Target, a MerR family transcriptional regulator from Alphaproteobacteria: MEKHPTAYRTISEVAREVGLEPHVLRFWESKFPQLQPLKRAGGRRYYRPEDVETIAAIRELLHERRFTIEGARRALSGQDVPESELRSILEELRDIRALMNTNVV

Starting binder, a nanobody (VHH): QVQLVESGGGLVQAGGSLRLSCAASGSFPSILGQGWYRQAPGKQRELVAAIIANRVILYADSVKGRFTISRDNAKNTVYLQMNSLKPGDTAVYYCNLRTGRGTTRQDYWGQGTQVTVSS

The site was mostly helical. The nanobody's second binding loop, CDR2, lay against target Ala57, Phe67, Ala75 and Leu76, while two CDR3 arginines paired with target glutamates, Glu60 and Glu64. Framework Tyr37 hydrogen-bonded to target Arg65. Numbering is sequential along each chain and follows no antibody scheme.

All structures and changes in binding were computed, and none was checked by experiment. Each step made one swap in the template, the best design so far, and was compared with it. Only favorable swaps were carried forward.

## Step 1: Ser30Phe

Ser30Phe, in CDR1, made binding more likely, by the model. Serine had no stable target contact, and phenylalanine only grazed target Ala56. The benefit may have been indirect: among other changes, binder Arg98 gained a salt bridge to target Glu64, and binder Gly102 a backbone hydrogen bond to target Glu17. The swap entered the template.

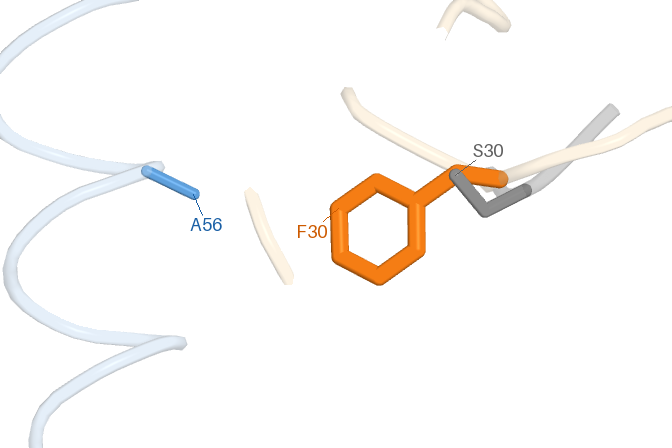
Ser30Phe near target Ala56, with the old binder laid onto the new pose (old side chain gray, new orange, target blue). Dashes in these pictures mark polar contacts in a single prediction; some don't hold up in repeat predictions, and the text doesn't count them.

## Step 2: Thr103Tyr

With Thr103Tyr, in CDR3, the predicted likelihood of binding rose. Threonine had only brushed target Gly19 and Arg59, whereas tyrosine rested on Gly19 and Leu20. A broad ring plausibly suited the backbone exposed at a glycine. Binder Arg105 also gained a hydrogen bond to the backbone of target Val18. The template became Ser30Phe+Thr103Tyr.

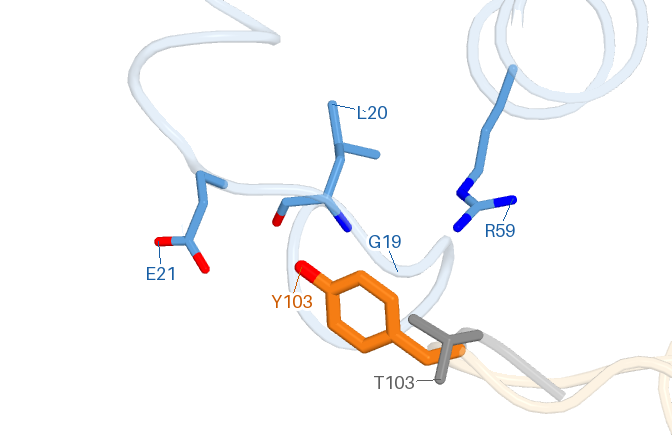
Thr103Tyr with target Gly19, Leu20, Glu21 and Arg59.

## Step 3: Leu58Tyr

Leu58Tyr, in CDR2, left the nanobody far less likely to bind, by the model. Leucine had nestled against the hydrophobic target residues Leu61 and Phe67. The variant could not be placed reliably, so crowding by the larger ring was only a possible explanation.

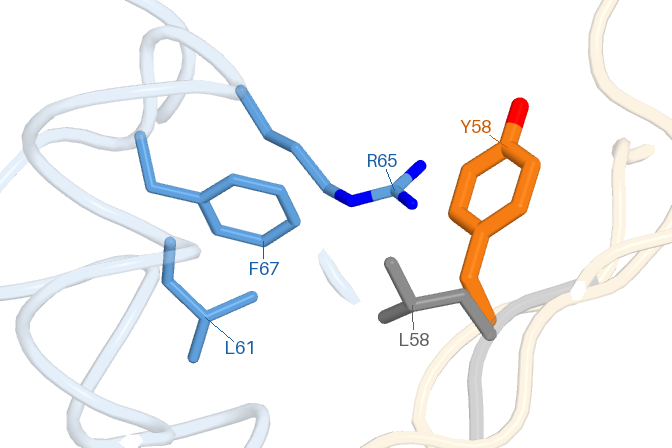
Leu58Tyr laid onto the template's pose, with target Leu61, Arg65 and Phe67.

## Step 4: Ile52Thr

The model judged Ile52Thr much less likely to bind. This CDR2 isoleucine had spanned target Ala57, Glu60 and Arg65. No dependable pose emerged with threonine, which is smaller and more polar and probably could not cover the same surface.

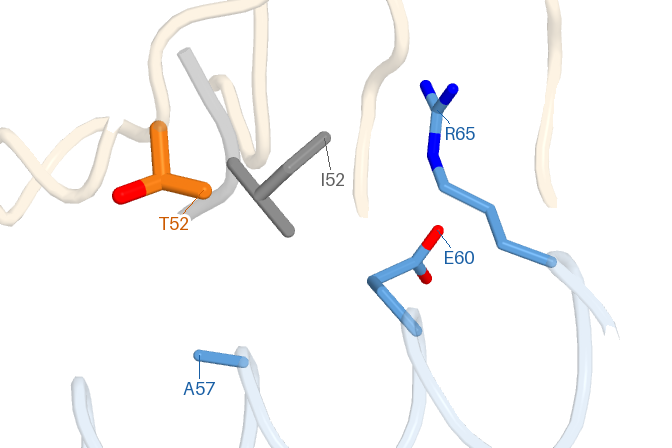
Ile52Thr laid onto the template's pose, with target Ala57, Glu60 and Arg65.

## Step 5: Leu58Lys

Leu58Lys sharply lowered the computed chance of binding and left the nanobody's position uncertain. Lysine would have brought a charge to target Leu61 and Phe67, where the cost of shedding its water may have gone unrepaid.

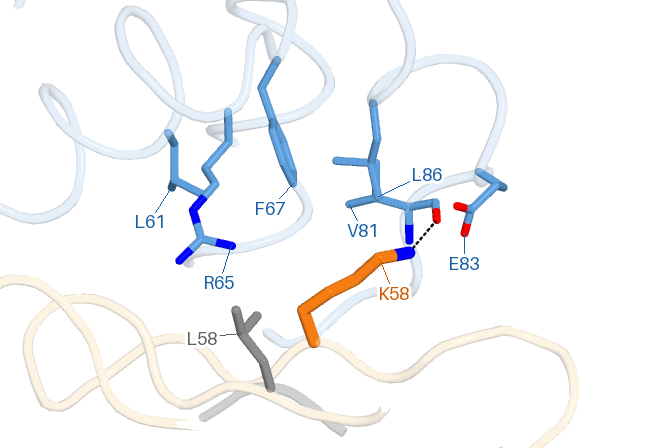
Leu58Lys with target residues including Leu61, Arg65 and Phe67.

## Step 6: Val56Ile

After Val56Ile, in CDR2, binding was predicted to be less likely. Isoleucine touched target Ala75 and Leu76 just as valine had, but binder Arg55 lost its hydrogen bond to the Leu76 backbone. The extra carbon may have disturbed that neighbor, although the swapped residue's own contacts did not explain the decline.

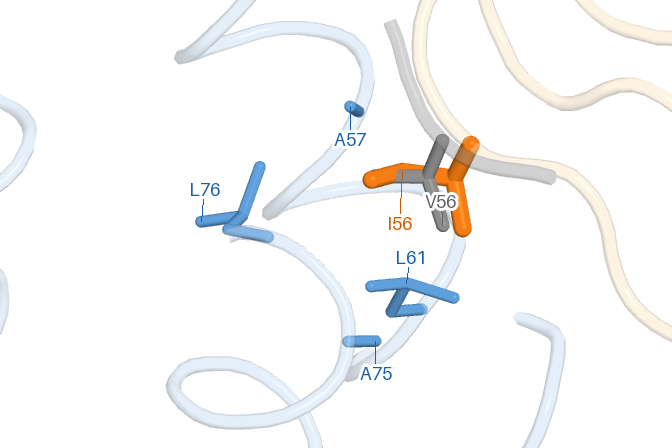
Val56Ile with target Ala57, Leu61, Ala75 and Leu76.

## Step 7: Tyr103Ile

Tyr103Ile made binding far less likely in the model. Isoleucine kept the contact with target Gly19 but lost Leu20, and the nanobody shifted on the target. Together with the earlier threonine, this suggested that short, branched side chains lacked the ring's reach.

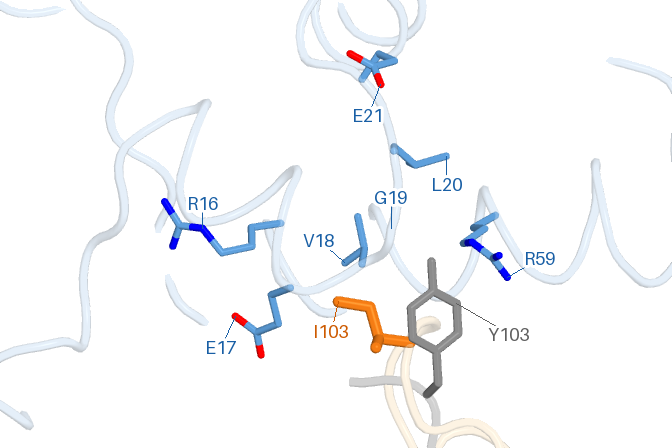
Tyr103Ile with target Arg16 through Glu21, and Arg59.

## Step 8: Arg98Tyr

The CDR3 swap Arg98Tyr gave a design much less likely to bind, by the model. Arginine had formed salt bridges with target Glu60 and Glu64, which the neutral tyrosine only skimmed. The pose moved, and binder Tyr37 lost its hydrogen bond to target Arg65. Lost charge pairing was the probable cause.

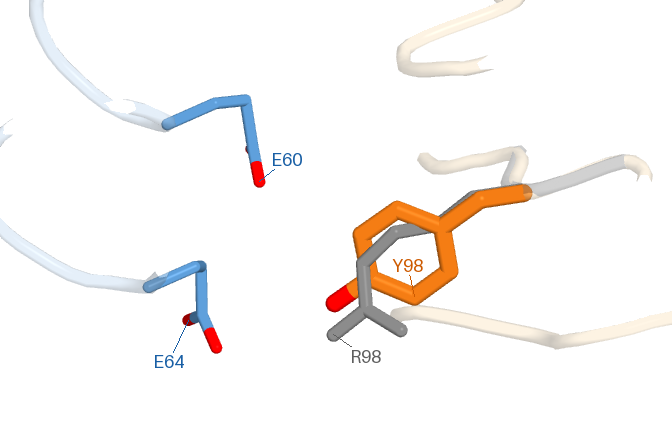
Arg98Tyr with target Glu60 and Glu64, the old binder laid onto the new pose.

## Step 9: Arg55Ser

With Arg55Ser, the modelled likelihood of binding fell steeply. This CDR2 arginine had lain along target Ala57 and Leu76 and hydrogen-bonded to Thr54 and the Leu76 backbone. Serine was presumably too short to span those partners, and the variant had no reliable placement.

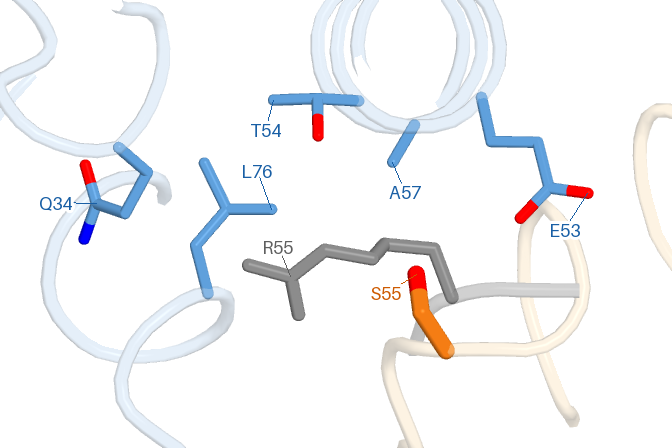
Arg55Ser with target Gln34, Glu53, Thr54, Ala57 and Leu76.

## Step 10: Arg98Asn

Arg98Asn was less likely to bind than the template, by the model. Both salt bridges disappeared, leaving faint contact with target Glu60 and Arg65, which again pointed to a need for positive charge. A new salt bridge from binder Arg101 to target Glu17 may have made the loss milder than with tyrosine.

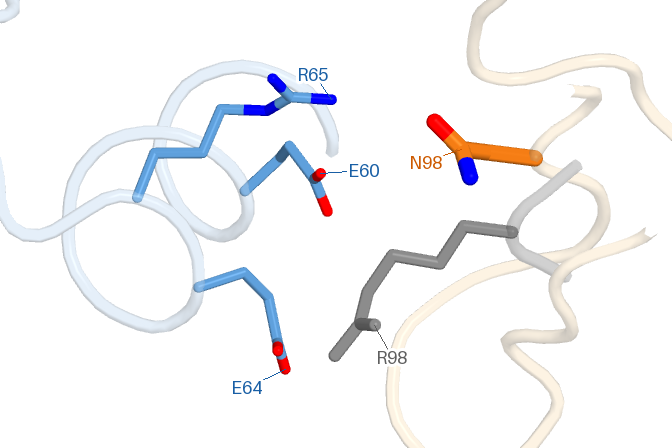
Arg98Asn with target Glu60, Glu64 and Arg65.

## Step 11: Leu58Asn

Leu58Asn reduced the predicted chance of binding. Asparagine gave up target Leu61 and Phe67 and hardly reached Arg65, which lost its hydrogen bond to binder Tyr37. The penalty was smaller than for tyrosine or lysine, perhaps because asparagine roughly matches leucine's shape, though not its hydrophobicity.

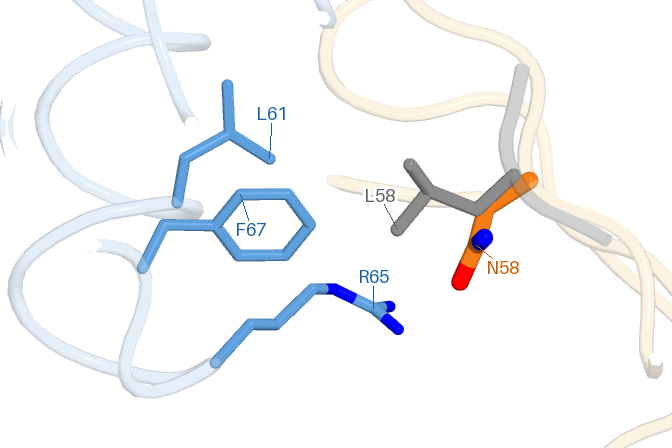
Leu58Asn with target Leu61, Arg65 and Phe67.

## Step 12: Arg105Phe

By the model, Arg105Phe made binding far less likely. This CDR3 arginine had paired with target Glu60, hydrogen-bonded to the Val18 backbone and leaned on Arg59 despite their shared charge. Phenylalanine merely rested against target Glu64, apparently a poor substitute for those polar links.

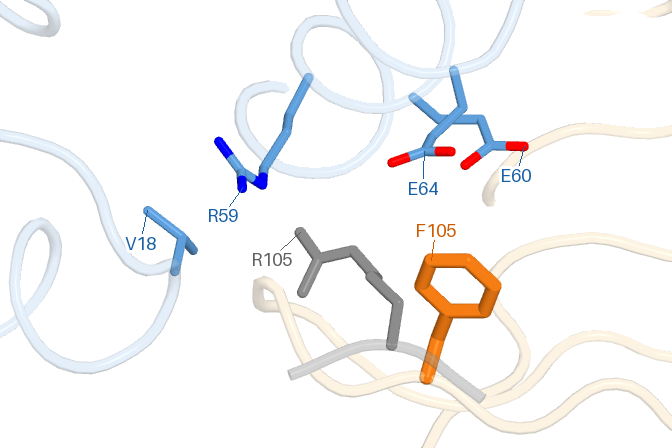
Arg105Phe with target Val18, Arg59, Glu60 and Glu64.

## Step 13: Gly102Asp

Gly102Asp, in CDR3, greatly lowered the computed likelihood of binding. Glycine's backbone hydrogen bond to target Glu17 gave way to glancing contacts from Arg16 to Gly19. Adding a side chain may have kept the two backbones from meeting closely.

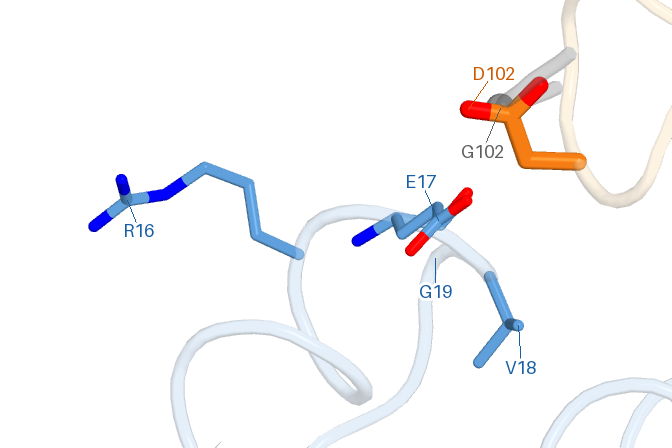
Gly102Asp with target Arg16, Glu17, Val18 and Gly19.

## Step 14: Arg105Glu

The model rated Arg105Glu far less likely to bind. Glutamate turned the like-charge contact with target Arg59 into a salt bridge, but forfeited the links to Glu60 and the Val18 backbone. Phenylalanine had lost the same links, which seemed to matter more than relieving the repulsion.

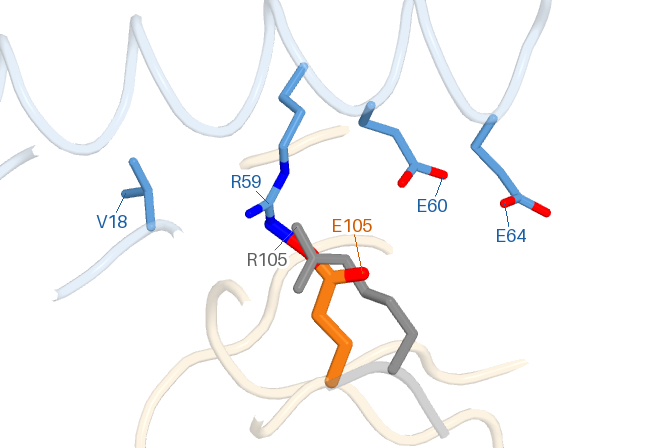
Arg105Glu with target Val18, Arg59, Glu60 and Glu64.

## Step 15: Gly102Thr

With Gly102Thr, binding became much less likely, by the model. Threonine settled against target Val18, but the backbone hydrogen bond to Glu17 was gone. Since neutral threonine and acidic aspartate both lost it, glycine's small size or flexibility was probably what counted.

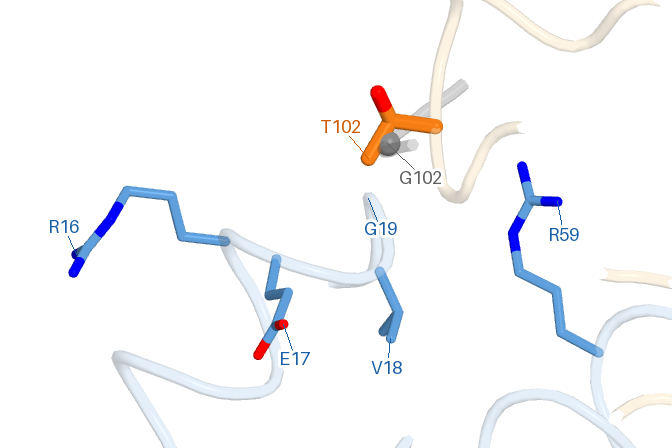
Gly102Thr with target Arg16 through Gly19 and Arg59, the old binder laid onto the new pose.

## Step 16: Val56Pro

Val56Pro cut the predicted chance of binding severely. Valine had sat against target Ala75 and Leu76, and no trustworthy pose was found with proline. Proline restricts the backbone and lacks an amide hydrogen, so it may have distorted CDR2 more than isoleucine did.

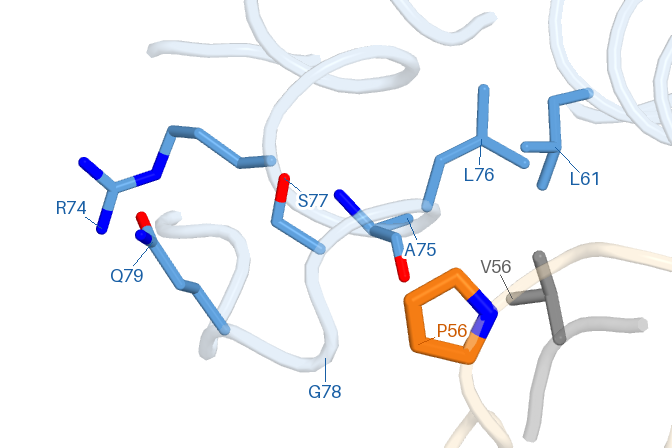
Val56Pro laid onto the template's pose, with target Leu61 and Arg74 through Gln79.

## The best design and the target's preferences

The best design was Ser30Phe+Thr103Tyr. By the model it was far more likely to bind than the starting nanobody, and its interface was predicted with moderate confidence.

Final sequence: QVQLVESGGGLVQAGGSLRLSCAASGSFPFILGQGWYRQAPGKQRELVAAIIANRVILYADSVKGRFTISRDNAKNTVYLQMNSLKPGDTAVYYCNLRTGRGYTRQDYWGQGTQVTVSS

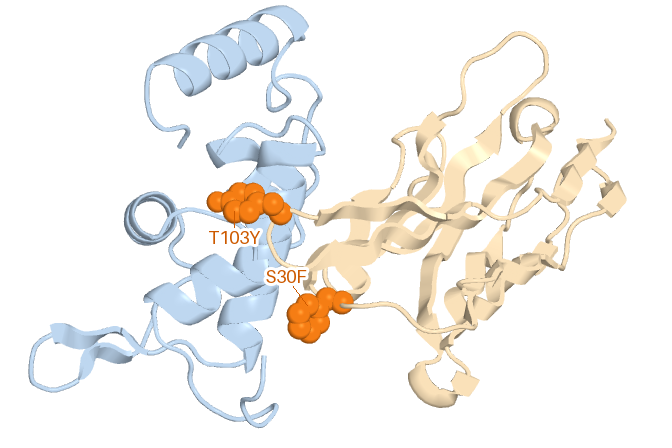
The whole final complex, target pale blue and binder pale orange, with binder Phe30 and Tyr103 as orange spheres.

In CDR2, the predictions favored closely fitting aliphatic side chains: Ile52 against target Ala57, Glu60 and Arg65, Val56 against target Ala75 and Leu76, and Leu58 against target Leu61 and Phe67. Beside them, binder position 55 called for a long hydrogen-bond donor, arginine.

In CDR3, they favored arginines at 98 and 105 facing the target's acidic Glu60 and Glu64 patch, glycine at 102 for backbone pairing with target Glu17, and tyrosine at 103 over target Gly19 and Leu20. Phenylalanine at binder position 30 helped despite little direct contact.

The predictions argued against adding bulk, polarity or proline at the CDR2 hydrophobic contacts, replacing any of the three arginines, giving position 102 a side chain, or trading the ring at 103 for a short, branched residue.